# Reshaping a minibinder against an ESX-1 secretion-associated protein

The target was an ESX-1 secretion-associated protein from Actinomycetes, possibly a single domain of it. Its binding site lay mostly along helices and mixed aromatic, aliphatic and charged side chains.

Target sequence: MSSLFTDAAELRAYAEYLRTEAQEFETIRKYVHATACDKAGFTGLLTLLQPGVDVVRALFDETLDFGKSKLEGTASAMEATASSYEAVERAQLAIFNGILK

The starting minibinder had 74 residues, with two helices joined by a loop.

Starting sequence: MSEEEIKKDKEELKKILEAFQKAAKKMKEISKKLEEDQNKFPGVPPDAKKNLEEARKPFQEFLEKFVEVLEKLA

Modelled complex:
Amino acid sequence: MSSLFTDAAELRAYAEYLRTEAQEFETIRKYVHATACDKAGFTGLLTLLQPGVDVVRALFDETLDFGKSKLEGTASAMEATASSYEAVERAQLAIFNGILK
Amino acid sequence: MSEEEIKKDKEELKKILEAFQKAAKKMKEISKKLEEDQNKFPGVPPDAKKNLEEARKPFQEFLEKFVEVLEKLA
């Protein structure tokens, strides 16, 4: 049977995994910005369609922000649950130690 | 204007599409992994799977619109 400290450690490891994956969205954003957005990304025909390209770029950034925020929010919830498990276990140990006196 | 400029613009849009496909795939993989792990983590927040699946939907909608733009450039 798992203790609450063991369960908390597993939740914290999973939260770290989620935060690492959220950082991959920034790597994807940087790649696209360096490739497409350094002011020389769109020439030719897309210059005539510039308003449409600007909308696509804005939606791309907004969608990445939304995805990153969801991953980070989920990680934070798991960290909060882990903290609650740790606090409950410490309180139980403190009560037990007080009883043994 | 020139065929080279049109080809360059299409290649840049394809790179953006590929990046968004990668992001959508990561969301799907994380959601699947969390679903597999739910029985291992008794304190998994009830909304975690739902939040991850809802985050994936905007990536799918973006991909559909992006394909429409690429088809108009063809």
């Amino acid at each position: 049977m798992s203790s609450l400290f063991t369960d908390a450690a597993e939740l914290r490891a999973y939260a770290e995994y989620l935060r690492t994956e959220a950082q991959e969205f920034e790597t994807i954003r940087k790649y696209v910005h360096a490739t497409a957005c350094d002011k020389a990304g769109f020439t030719g025909l897309l210059t005539l369609l510039q308003p449409g390209v600007d909308v696509v770029r804005a939606l791309f950034d907004e969608t990445l922000d939304f995805g990153k925020s969801k991953l980070e929010g989920t990680a934070s919830a798991m960290e909060a649950t882990a903290s609650s498990y740790e606090a409950v276990e410490r309180a139980q140990l403190a009560i037990f130690n007080g009883i043994l006196k | 204007m020139s065929e080279e400029e049109i080809k360059k613009d299409k290649e840049e849009l394809k790179k953006i599409l590929e990046a968004f496909q990668k992001a959508a795939k990561k969301m799907k993989e994380i959601s699947k992994k969390l679903e597999e792990d739910q029985n291992k983590f008794p304190g998994v927040p009830p909304d975690a799977k739902k939040n991850l699946e809802e985050a994936r939907k905007p990536f799918q909608e973006f991909l559909e619109k992006f394909v429409e733009v690429l088809e108009k450039l063809a």

All structures and binding effects here were computed and would need experimental confirmation. Each mutant was built from, and compared with, the best design so far, called the working design.

## A55I

Binder Ala55, in the second helix, lay against target Lys70. Placing isoleucine there shifted predicted binding unfavorably. The new side chain also reached target Thr63 and Phe66, so lost contact was not the explanation. Its β-branched shape may have suited this helical position less well than alanine.

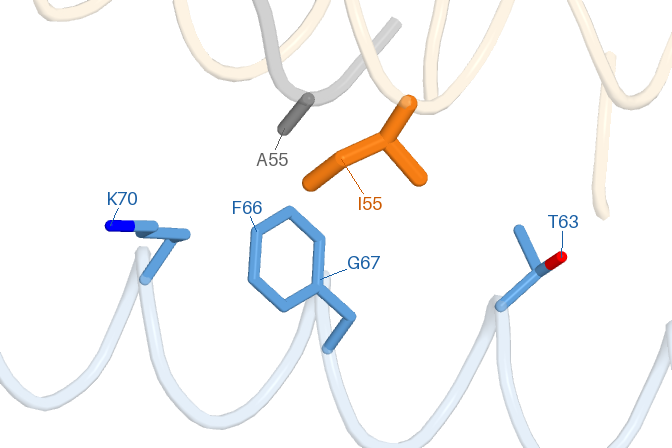
A55I beside target Thr63, Phe66 and Lys70, with the old side chain gray, the new one orange and target residues blue. Here and below, any dashes link polar atoms that lie close in one sampled model; some don't hold up in repeat predictions, and the text doesn't count them.

## L34V

Binder Leu34, in the first helix, touched target Tyr14 and made a backbone hydrogen bond to it. The valine mutant was predicted to be on par with the working design and was not retained. Both interactions survived, suggesting that a shorter hydrophobic side chain sufficed.

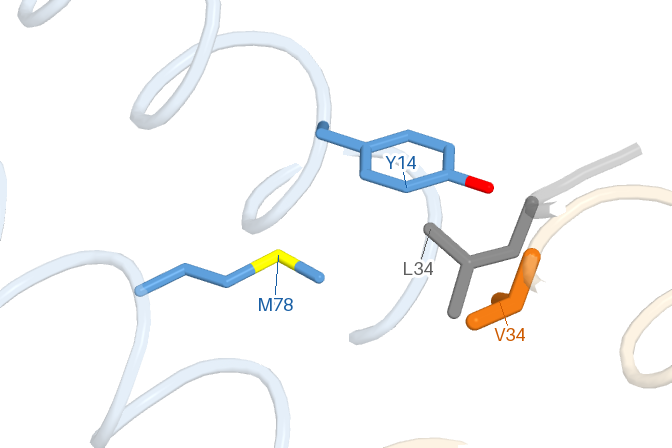
L34V with target Tyr14 and Met78.

## E12A and A23F

In the binder's first helix, Glu12 touched target Phe42, and Ala23 touched target Phe25. Replacing both appeared to hurt predicted binding. Ala12 kept its partner, while Phe23 added target Ile28 and Leu64. The ring may have crowded a space suited to alanine, although neither replacement was tested alone.

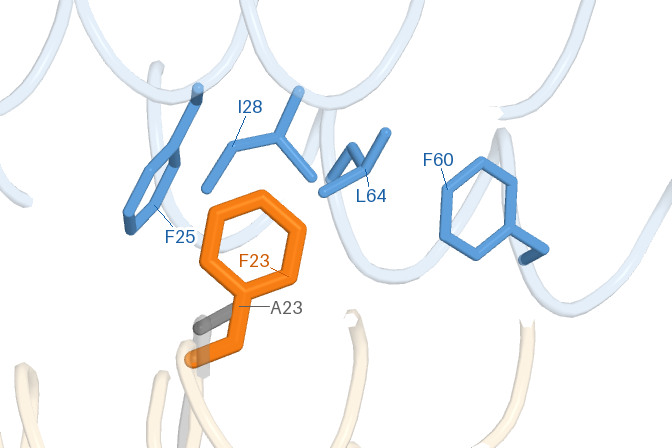
A23F among target Phe25, Ile28, Phe60 and Leu64.

## K15I

Binder Lys15, in the first helix, only grazed target Thr35. Isoleucine shifted predicted binding favorably, and this mutant became the working design. Ile15 settled against target Ala36, as did binder Glu12, while binder Ala23 reached target Leu64. A compact nonpolar group probably covered this patch better than flexible, charged lysine.

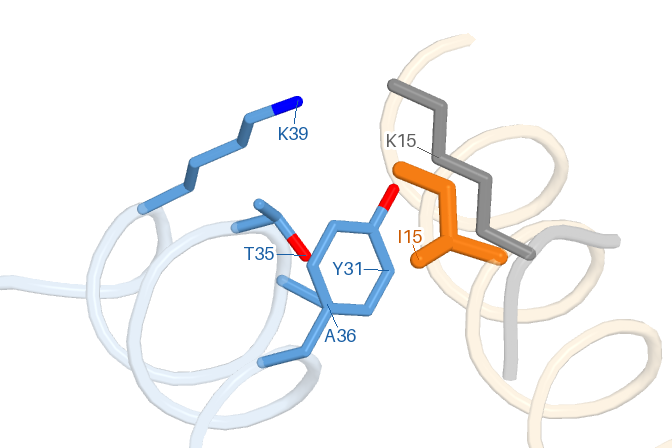
K15I near target Thr35 and Ala36.

## F66L

Binder Phe66, in the second helix, rested on target Val56. The leucine mutant was predicted to be a poorer binder. Leu66 still met Val56, but nearby contacts rearranged, and binder Leu13 lost that same valine. The larger ring may have supported packing across both binder helices.

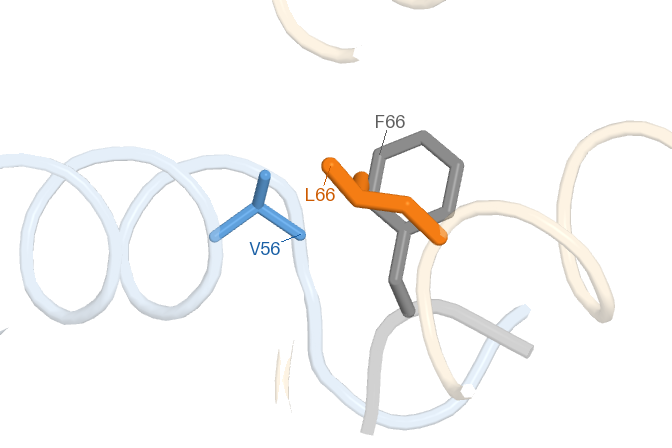
F66L facing target Val56.

## I30L and G43Q

Binder Ile30 lay against target Tyr17, Glu21 and Leu71, while Gly43, in the binder's loop, skimmed target Leu11, Thr81 and Tyr85. The paired replacements seemed to hurt modelled binding. Leu30 kept those partners and Gln43 hydrogen-bonded to target Asp7, but the binder shifted, drawing its Leu13 and Ile16 off target Val56. That displacement may have outweighed the new bond.

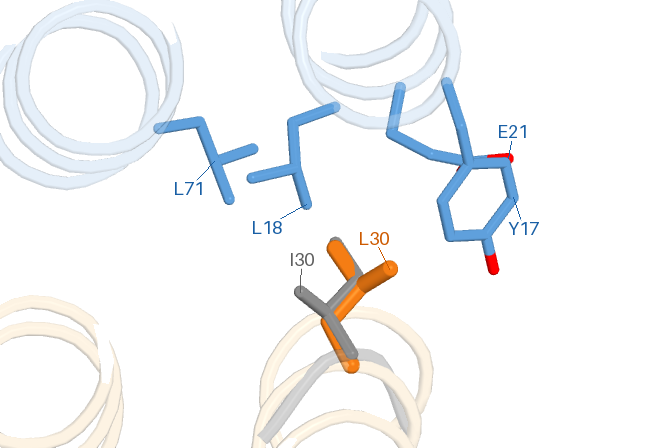
I30L with target Tyr17, Glu21 and Leu71.

## K22L and D37L

In the binder's first helix, Lys22 touched target Ile28, and Asp37 touched and hydrogen-bonded to target Tyr14. Leucine at both positions moved predicted binding favorably, giving a new working design. Each leucine kept its predecessor's partner, and although Asp37's hydrogen bond disappeared, binder Ile30 gained a backbone bond to Tyr14. Nonpolar groups probably suited these hydrophobic partners better than charges, but the credit belonged to the pair.

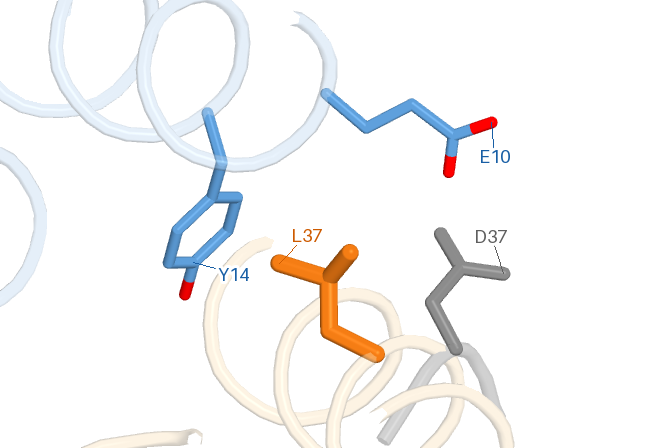
D37L beside target Glu10 and Tyr14.

## I16F and I30W

Binder Ile16 met target Val56, Arg57 and Phe60, while binder Ile30 met target Tyr14, Tyr17, Leu18, Glu21 and Leu71. The doubly aromatic mutant was predicted to be a far poorer binder. Phe16 reached target Val32 and Phe42, among others, and Trp30 hydrogen-bonded to target Tyr17. However, the binder moved, its Glu12 lost a salt bridge to target Arg57, and its Leu13 left target Val53 and Val56. The added bulk probably disturbed a close fit.

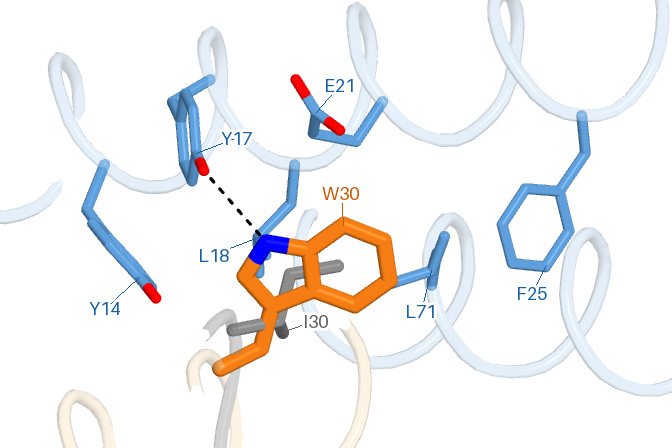
I30W among target Tyr14, Tyr17, Glu21, Phe25 and Leu71.

## I16W and K26Y

Binder Ile16 sat against target Val56, Arg57 and Phe60. Binder Lys26 formed a salt bridge with target Glu21 and touched Glu24, Phe25 and Ile28. These replacements seemed to hurt predicted binding severely. The binder could not be placed reliably, leaving its new contacts unknown. Crowding by tryptophan and loss of the charge pair were both plausible causes.

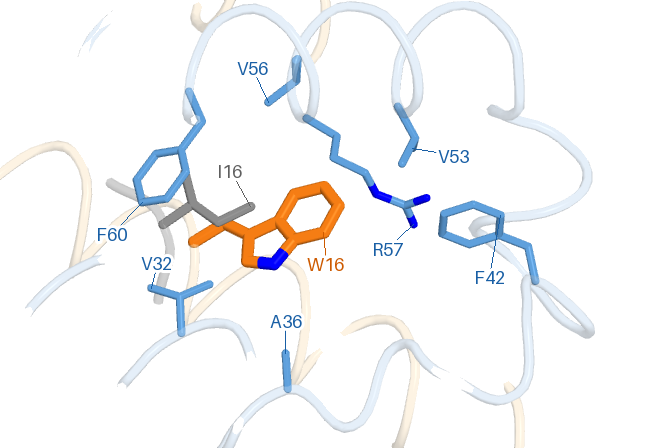
I16W near target Val56, Arg57 and Phe60.

## E12P and I16V

Binder Glu12 touched target Ala36 and paired with target Arg57, which binder Ile16 also contacted alongside Val56 and Phe60. Introducing proline and valine shifted predicted binding unfavorably. Both reached target Phe42, but the salt bridge vanished, and Val16 kept only Phe60 of its former partners. Proline, lacking a backbone amide hydrogen, may also have strained the helix.

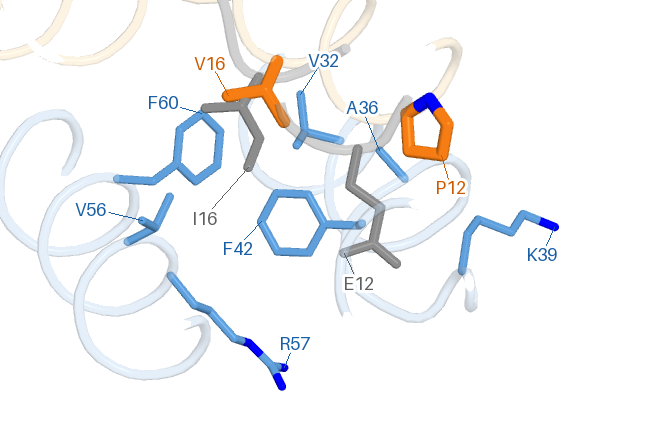
I16V and E12P with target Ala36, Phe42, Val56, Arg57 and Phe60.

## E12K and E61D

Binder Glu12 met target Ala36 and Arg57, whereas binder Glu61, in the second helix, only brushed target Leu59. This mutant was expected to be a poorer binder. Lys12 paired with target Asp38 instead and hydrogen-bonded to the backbone of target Gly41, while Asp61 had no lasting partner. Binder Leu13 lost target Val53 and Val56, suggesting that the new polar contacts came at the expense of hydrophobic packing.

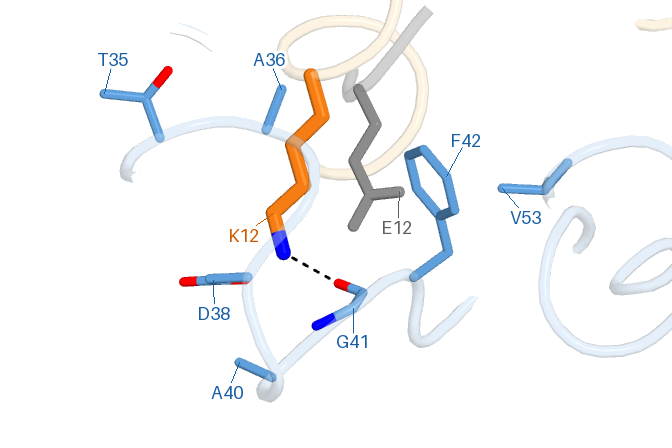
E12K near target Ala36, Asp38, Gly41 and Phe42.

## L37F and G43R

Binder Leu37 rested on target Tyr14, and binder Gly43 made a backbone hydrogen bond to target Tyr85. The replacements together appeared to weaken predicted binding. Phe37 extended to target Glu10 and Leu11, while binder Phe41 lost Leu11, and Arg43 merely grazed Tyr85. Competition between the rings, or loss of glycine's backbone freedom, could have been responsible.

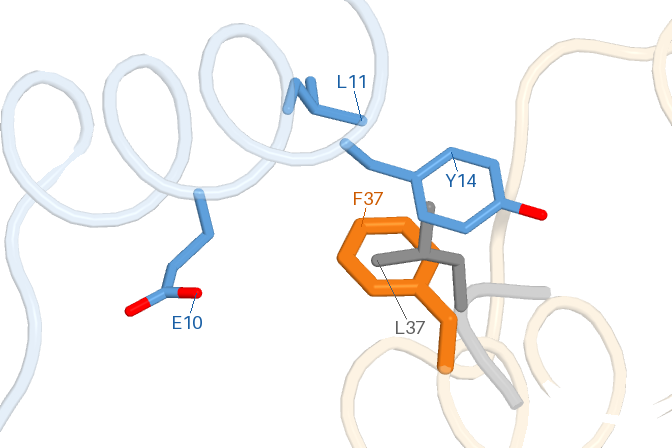
L37F beside target Glu10, Leu11 and Tyr14.

## L52E and A55Q

In the binder's second helix, Leu52 lightly touched target Tyr14, Leu71 and Thr74, and Ala55 met target Lys70. The two replacements shifted predicted binding sharply for the worse. Glu52 found no stable partner, Gln55 added target Phe66, and binder Phe59 lost target Phe25. A charge in leucine's largely nonpolar surroundings may have been costly, as may enlarging position 55 again.

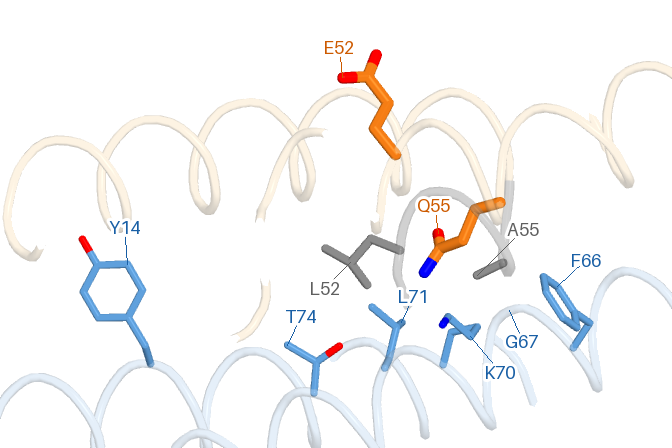
A55Q and L52E near target Tyr14, Phe66, Lys70, Leu71 and Thr74.

## K26R and F41Q

Binder Lys26 paired with target Glu21 and touched Glu24, Phe25 and Ile28. Phe41, in the binder's loop, lay against target Asp7, Glu10 and Leu11. This mutant was predicted to be a better binder and became the working design. Arg26 preserved the salt bridge and the Glu24 contact, while Gln41 hydrogen-bonded to Asp7 and Glu10. An amide plausibly suited this acidic patch better than a ring, though its contribution was not isolated.

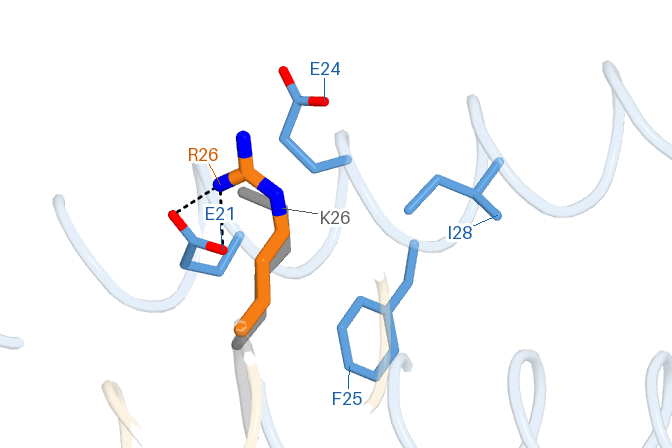
K26R with target Glu21, Glu24, Phe25 and Ile28.

## K8V and P58K

Binder Lys8 had no lasting target contact, and binder Pro58, in the second helix, touched target Thr63 and Phe66. The pair seemed neutral for predicted binding and was not retained. Val8 remained unengaged, while Lys58 kept proline's partners and added a salt bridge to target Glu62. Such a charge pair may have gained little because water competes for both groups.

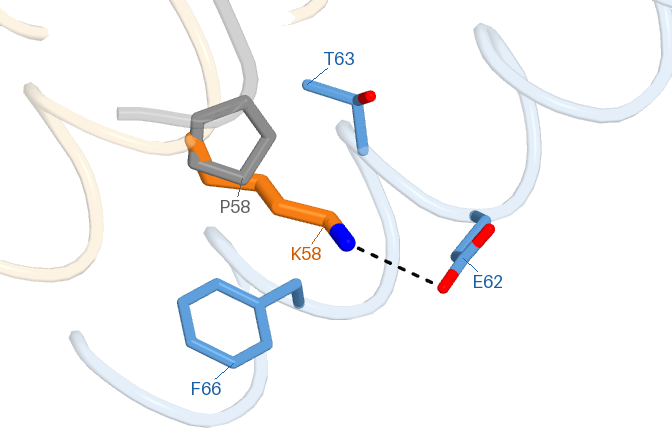
P58K beside target Glu62, Thr63 and Phe66.

## F66L in the updated working design

Binder Phe66 still rested on target Val56. Leucine, placed in this background, again shifted predicted binding unfavorably. It kept Val56, but binder Ala23 lost target Leu64, as it had before. The repetition supported a role for the ring in organizing the surrounding interface.

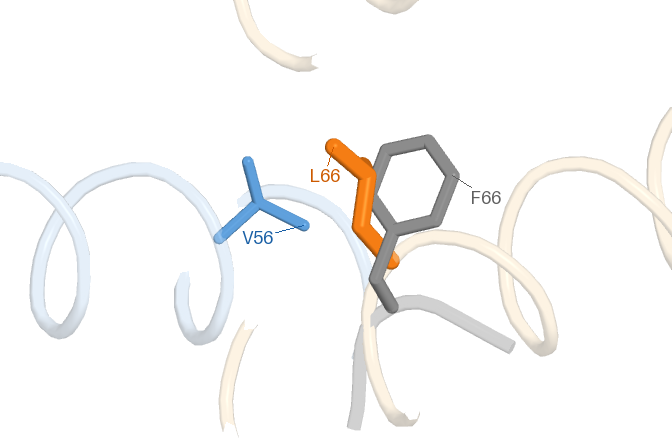
F66L against target Val56.

## P58K alone

Binder Pro58 lay against target Thr63 and Phe66. With lysine as the only replacement, the mutant was predicted to be on par with the working design, which stayed unchanged. The salt bridge to target Glu62 formed again, evidently with little net benefit.

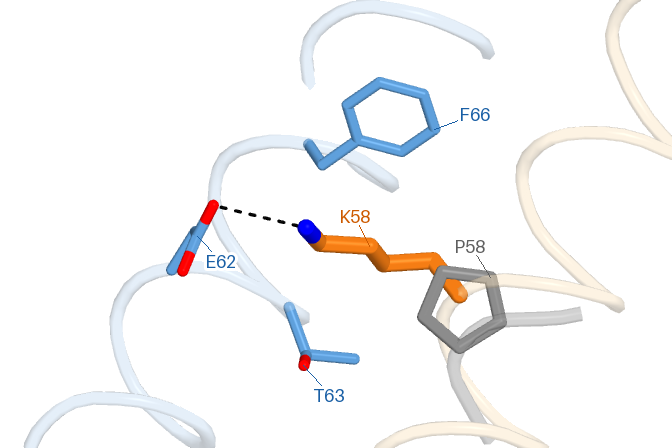
P58K with target Glu62, Thr63 and Phe66.

## What the target wanted from a binder

The best design carried K15I, K22L, D37L, K26R and F41Q. It was predicted to bind far better than the starting design, with a confidently modelled interface.

Final sequence: MSEEEIKKDKEELKIILEAFQLAAKRMKEISKKLEELQNKQPGVPPDAKKNLEEARKPFQEFLEKFVEVLEKLA

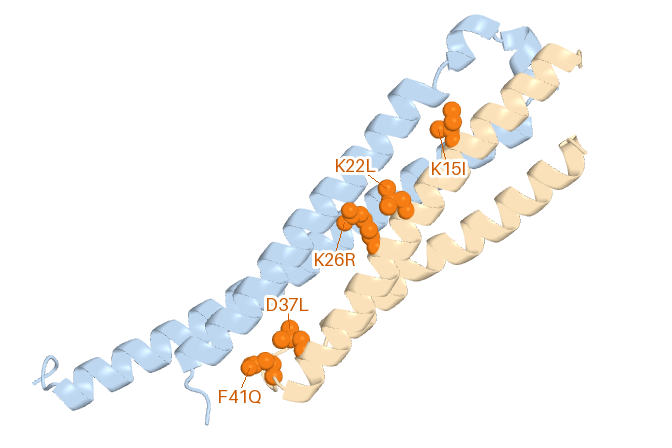
The final complex, with the target pale blue, the binder pale orange and side chains that differ from the start shown as orange spheres.

The predictions favored medium-sized aliphatic side chains along the binder's first helix: Ile15 against target Thr35 and Ala36, Leu22 against Ile28, and Leu37 against Tyr14. They also favored keeping binder Leu13, Ile16 and Phe66 around target Val56, binder Ile30 against target Tyr17 and Leu71, and a small residue at binder position 55.

Polar groups fitted where the target offered complementary partners: binder Glu12 opposite target Arg57, binder Arg26 opposite target Glu21, and binder Gln41 beside target Asp7 and Glu10. Binder positions 8, 34 and 58 tolerated the replacements tried.

The predictions disfavored mutants with aromatic bulk at binder positions 16, 23, 26, 30 or 37, a charge at 52, or replacement of Glu12 or Gly43, although all of that evidence came from paired changes. Above all, they disfavored new contacts gained by disturbing the existing hydrophobic fit.